The target is a Trm112p-like protein from Bacteroidota.

Target sequence: MKKDLINKLCCPFDKNELELQIFAEDLSEDIREGILICPSCKRYYPIIHGIPIMSPDEYREKELELPIINRWKNQLKTSTVENFRVIEK

Starting nanobody, numbered sequentially along the chain: QVQLVESGGGLVQPRGSLRLSCAASGFSISYNFMSWYRQAPGKEREMVSTISSSGRNTNYSDSVKGRFTISRDNAKNTVYLHMNSLKPEDTAVYYCNANLYSGDPWGQGTQVTVSS

Every structure here is computed, and every gain, loss or tie in binding is an estimate rather than a measurement.

The first trial gives the binder histidine in place of Asn32, asparagine in place of Ser53 and leucine in place of Tyr101. Asn32 grazes the target's Glu19, and Ser53 its Glu17 and Leu18. Tyr101, in the CDR3 loop, hydrogen-bonds to Glu19, rests on Ile37 and makes backbone bonds with Lys77 and Thr78. Predicted binding improves, and this variant becomes the template for further changes.

His32 now leans on the target's Gln21, Asn53 hydrogen-bonds to Glu17 and Leu18, and the binder's Arg56 gains a salt bridge with Glu17. Leu101 settles against Gln21, Ile35, Ile37 and Leu76, a largely hydrophobic patch that plausibly suits it, though no single change can take the credit.

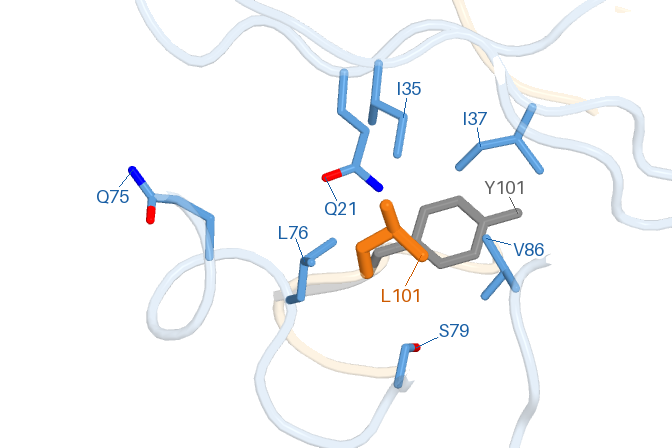
Leucine in place of Tyr101 near the target's Ile35, Ile37 and Leu76, with the old side chain gray, the new orange and target residues blue. Only one of the repeated predictions is pictured each time, with dashes for its possible hydrogen bonds; some don't hold up in repeat predictions, and the text doesn't count them.

Next come leucine in place of Phe33, serine in place of Asn53 and glutamate in place of Asn99. Phe33, in CDR1, lies against the target's Glu17, Glu19 and Pro39. Asn53 bonds to Glu17 and Leu18, and Asn99 to Glu88. This form is predicted to grip the target far less tightly. No reliable bound arrangement emerges. Repulsion between Glu99 and the target's Glu88 is one possible cause.

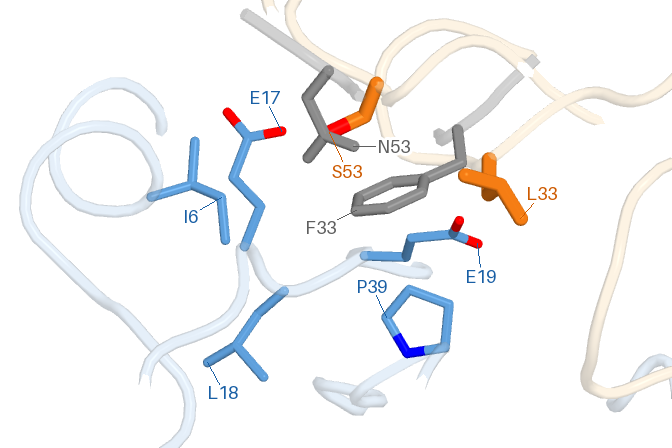
Leucine in place of Phe33 and serine in place of Asn53, by the target's Glu17, Leu18, Glu19 and Pro39.

The third trial puts tryptophan in place of Phe33, glycine in place of Ser52 and lysine in place of Leu101. These positions supply the ring on the target's Pro39, a hydrogen bond to Glu17 and the packing around Ile37. The variant is expected to fall far short of the template. Its placement is uncertain, but burying a charge in the hydrophobic patch could be costly, and glycine has no hydroxyl to offer Glu17.

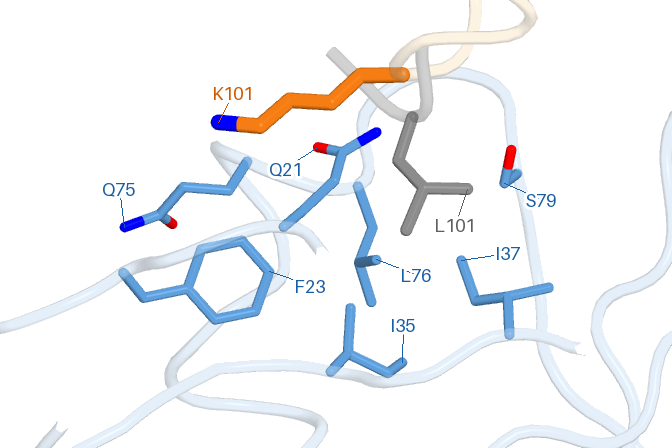
Lysine in place of Leu101, laid onto the template's pose near the target's Ile35, Ile37 and Leu76.

Tryptophan in place of Phe33 is then tried alone, altering the ring that covers the target's Glu17, Glu19 and Pro39. Against the template, it is predicted to underperform badly. Again there is no trustworthy pose to explain why. This change alone is enough to upset the present template, so the previous result says little about its two companions.

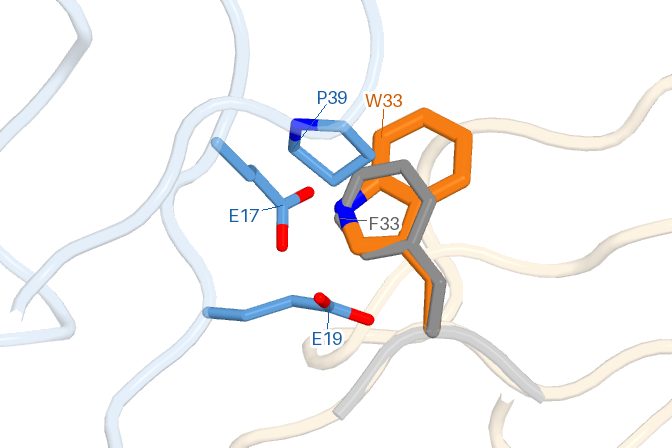
Tryptophan in place of Phe33, laid onto the template's pose beside the target's Glu17, Glu19 and Pro39.

The fifth trial has alanine in place of Tyr31, asparagine in place of His32 and isoleucine in place of Leu101. Tyr31 packs on the target's Ile6 and Leu20 and pairs backbones with Leu20, while His32 touches Gln21 and Leu101 fills the Ile37 patch. Predicted binding worsens sharply, and the binder finds no convincing position. Alanine may be too small to cover Ile6 and Leu20, although the changes cannot be separated.

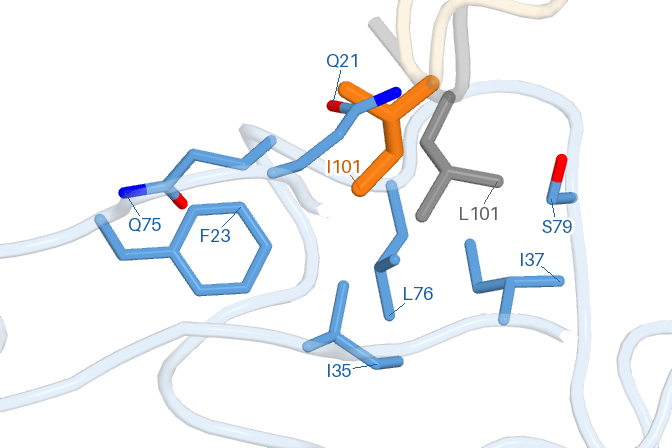
Isoleucine in place of Leu101, laid onto the template's pose near the target's Gln21, Ile35, Ile37 and Leu76.

Asparagine in place of Asp104 removes a charge from a CDR3 residue with no lasting target contact. This form is predicted to grip about as tightly, and the template is kept. Asn104 also stays clear of the target, which probably explains the tie, despite a new backbone bond between the binder's Leu101 and the target's Thr78.

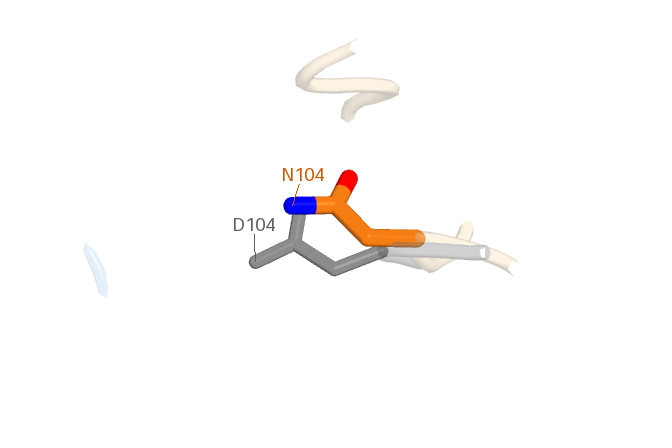
Asparagine in place of Asp104, with no target residue near enough to draw.

The seventh trial combines leucine in place of Phe33, asparagine in place of Arg56 and isoleucine in place of Leu101. This alters the ring on the target's Pro39, the salt bridge to Glu17 and the packing around Ile37. The variant is expected to fall short of the template. Ile101 reaches the same residues as leucine, but Leu33 no longer packs on either glutamate and Asn56 only brushes Glu17. Those losses seem the likelier cause.

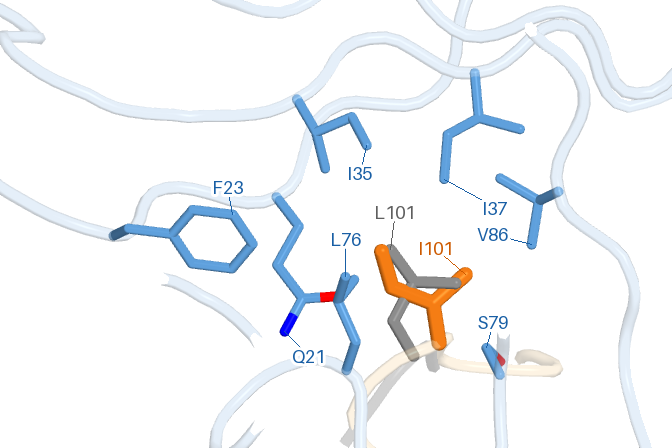
Isoleucine in place of Leu101 among the target's Gln21, Ile35, Ile37 and Leu76.

Now the binder takes tyrosine in place of Phe33, threonine in place of Ser54 and threonine in place of Asn57. All three original residues touch the target's Glu17, the two in CDR2 through hydrogen bonds. In the predictions, this set matches the template, and it is not carried forward. The binder sits differently, with all three new residues bonding to Glu19 and Tyr33 packing on Leu20 and Gln21. One acidic partner appears to substitute for another.

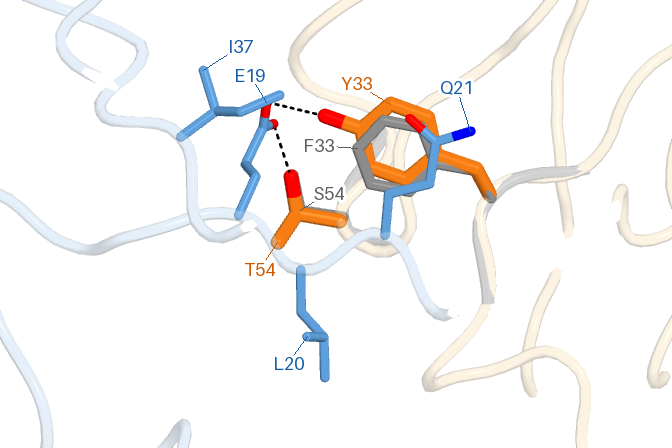
Tyrosine in place of Phe33 and threonine in place of Ser54 near the target's Glu19, Leu20 and Gln21, with the old binder laid onto the new pose.

Tryptophan in place of Ser54 replaces a small residue that bonds to the target's Glu17 through both backbone and side chain. Predicted binding worsens. Trp54 reaches the target's Asn7, and Leu101 gains backbone bonds with Lys77 and Thr78. However, position 54 lets go of Glu17, Arg56 loses its salt bridge and Asn99 parts from Glu88. The new contacts apparently do not repay those losses.

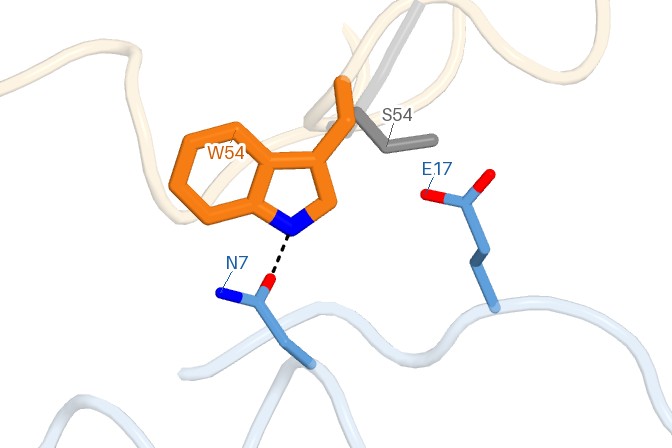
Tryptophan in place of Ser54, with the target's Asn7 and Glu17.

The tenth trial puts asparagine in place of Phe33, the ring over the target's Glu17, Glu19 and Pro39. This form is predicted to grip less tightly. Asn33 still touches Glu19 and Pro39, but loses Glu17 and the backbone bond to Glu19. The binder's His32 and Asn53 each give up a contact too, suggesting that position 33 helps seat nearby residues.

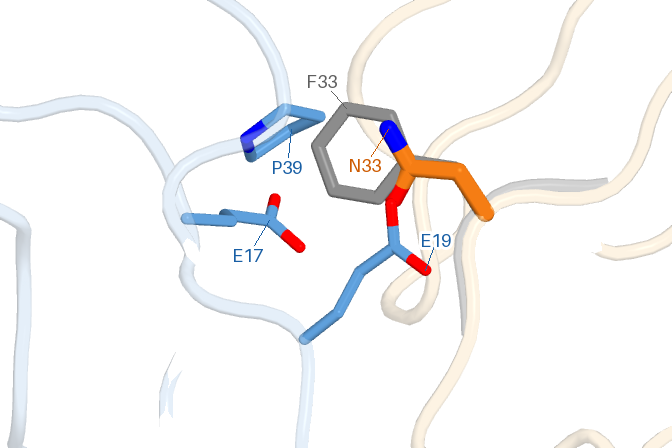
Asparagine in place of Phe33 beside the target's Glu17, Glu19 and Pro39.

Next are phenylalanine in place of Tyr31, leucine in place of His32 and phenylalanine in place of Leu101. The originals rest on the target's Ile6 and Leu20, on Gln21, and on the Ile37 patch, respectively. The variant is expected to fall well below the template. Phe31 keeps its contacts and adds Ile22, but Leu32 leaves Gln21 and Phe101 merely skims it. CDR3 also loses bonds to Glu88 and Gln75. The patch may need the right shape as well as hydrophobicity.

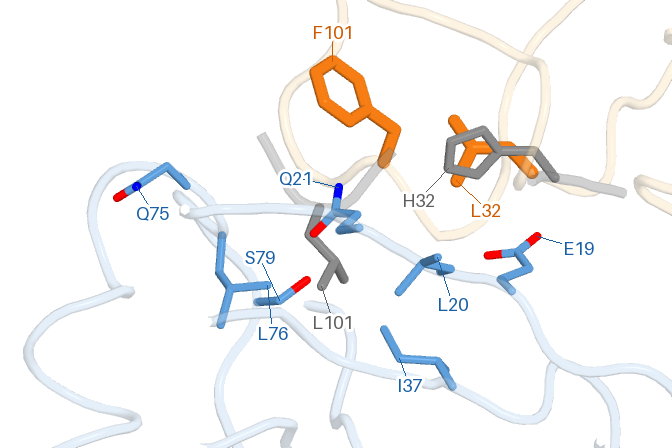
Phenylalanine in place of Leu101 and leucine in place of His32, near the target's Glu19, Gln21, Ile37 and Leu76.

Serine in place of Phe33 removes the ring lying on the target's Glu17, Glu19 and Pro39. It is predicted to underperform the template. Ser33 keeps the backbone bond to Glu19 and adds another through its hydroxyl, but the packing disappears, as does the bond from the binder's Asn57 to Glu17. An extra hydrogen bond seems a poor exchange for that covered surface.

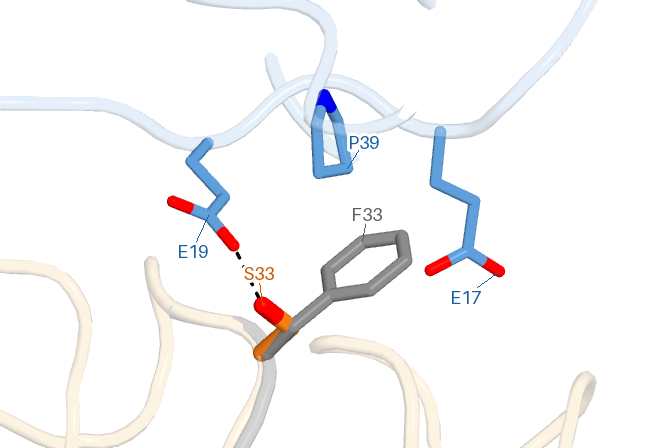
Serine in place of Phe33, with the target's Glu17, Glu19 and Pro39.

The thirteenth trial introduces threonine in place of Ser52, glutamate in place of Asn99 and aspartate in place of Ser102. The originals bond to the target's Glu17, Glu88 and Gln75 backbone, respectively. Predicted binding drops steeply, leaving no dependable pose. Both variants with Glu99 have fared this way, which fits repulsion from Glu88, although neither isolates it.

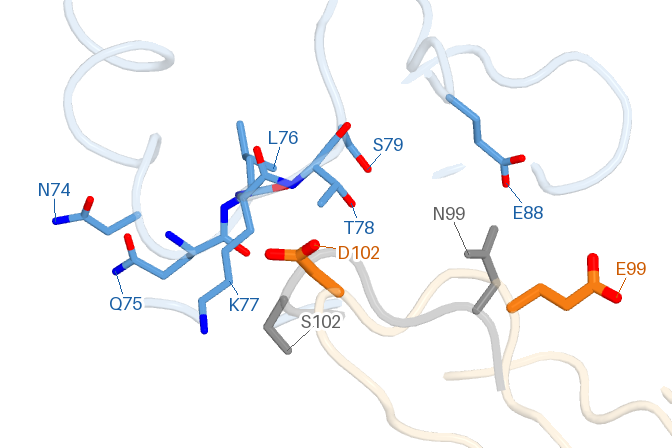
Glutamate in place of Asn99 and aspartate in place of Ser102, laid onto the template's pose near the target's Gln75, Lys77 and Glu88.

Serine in place of Gly103 adds a side chain at a CDR3 position with no steady hold on the target. This form is predicted to grip more tightly, and it becomes the template. Ser103 itself hardly touches the target's Thr78, but the binder's Leu100 gains a backbone bond to Thr78, and Leu101 pairs backbones with Lys77 and Thr78. Serine is less flexible than glycine and may steady the loop in a shape suited to this pairing.

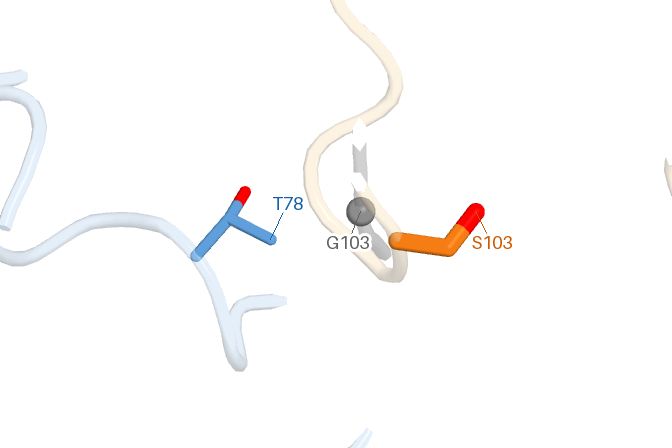
Serine in place of Gly103 next to the target's Thr78.

The new template then receives tyrosine in place of His32, tryptophan in place of Phe33 and arginine in place of Ser54. His32 rests on the target's Gln21, Phe33 on Glu17, Glu19 and Pro39, and Ser54 bonds to Glu17. The variant is expected to fall short of the template. The binder shifts, with Tyr32 reaching Lys3, Ile22 and Glu25, and Trp33 moving to Leu20 and Gln21. Arg54 forms a salt bridge with Glu17, among other contacts. These plausible pairings do not readily explain the decline.

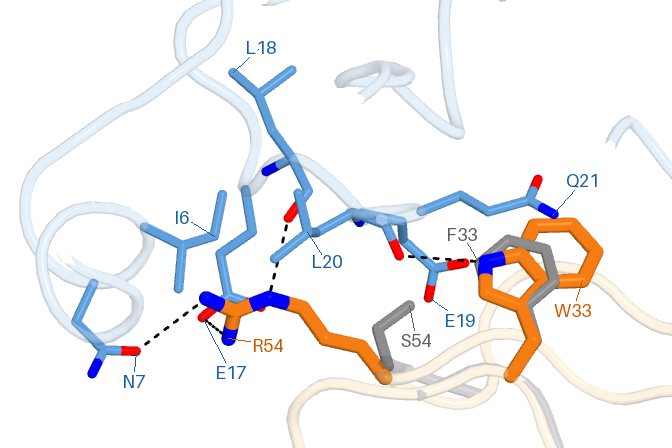
Tryptophan in place of Phe33 and arginine in place of Ser54 near the target's Glu17, Glu19 and Gln21, with the old binder laid onto the new pose.

Another trial joins tryptophan in place of Phe33 and arginine in place of Ser54 with lysine in place of Asn99. This alters the ring on the target's Pro39 and the hydrogen bonds to Glu17 and Glu88. The set is predicted to outperform the template and is adopted. Trp33 covers Asn16, Glu19 and Pro39 and bonds to the Glu17 backbone. Arg54 packs on Asn7 while keeping a backbone bond to Glu17, and Lys99 lies against Glu88. The binder's His32 loses Gln21.

The added positive charges may suit these acidic surroundings, though neither forms a modelled salt bridge. Since tryptophan alone fared so poorly in the earlier template, its value evidently depends on the rest of the binder.

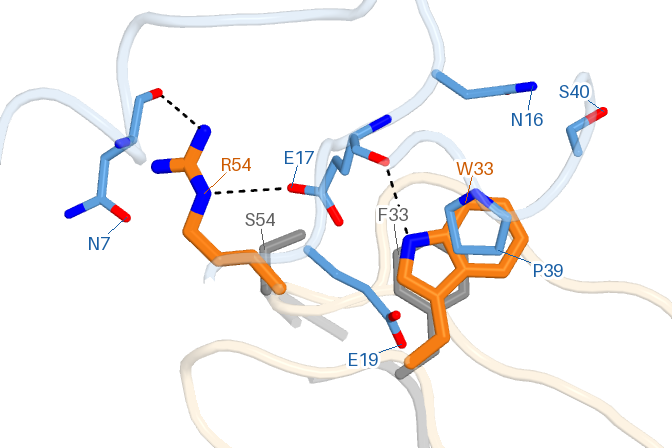
Tryptophan in place of Phe33 and arginine in place of Ser54, by the target's Asn7, Asn16, Glu17, Glu19 and Pro39.

This design is the best overall, predicted to bind far better than the start, with moderate confidence in its interface. It carries His32, Trp33, Asn53, Arg54, Lys99, Leu101 and Ser103.

Final sequence: QVQLVESGGGLVQPRGSLRLSCAASGFSISYHWMSWYRQAPGKEREMVSTISNRGRNTNYSDSVKGRFTISRDNAKNTVYLHMNSLKPEDTAVYYCNAKLLSSDPWGQGTQVTVSS

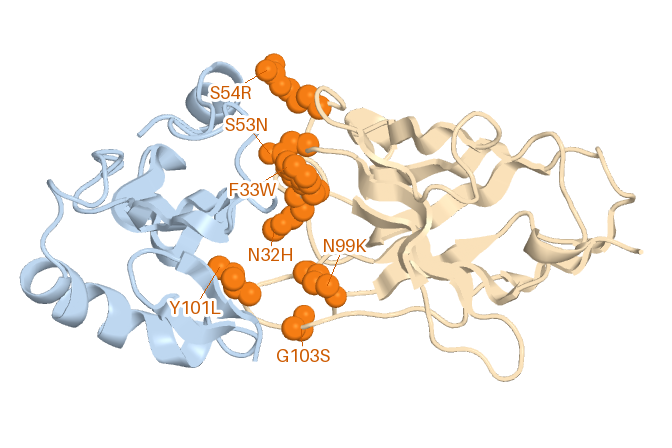
The final complex, with the target pale blue, the binder pale orange and side chains that differ from the start as orange spheres.

For this target, the predictions favor aromatic residues at binder positions 31 and 33, the first over the target's Ile6 and Leu20 and the second over Glu19 and Pro39. Phenylalanine serves at 33, and tryptophan only in the right company. Across binder positions 52 to 57, they favor hydrogen-bond donors and arginines gathered around the target's Glu17. In CDR3, they favor leucine at 101 against the target's Ile37 and Leu76, serine at 103 to support backbone pairing with Lys77 and Thr78, and asparagine or lysine at 99 facing Glu88.

Single changes argue against small polar residues at 33 and tryptophan at 54. Combined changes suggest, less firmly, avoiding an acid at 99, alanine at 31, and lysine or phenylalanine at 101.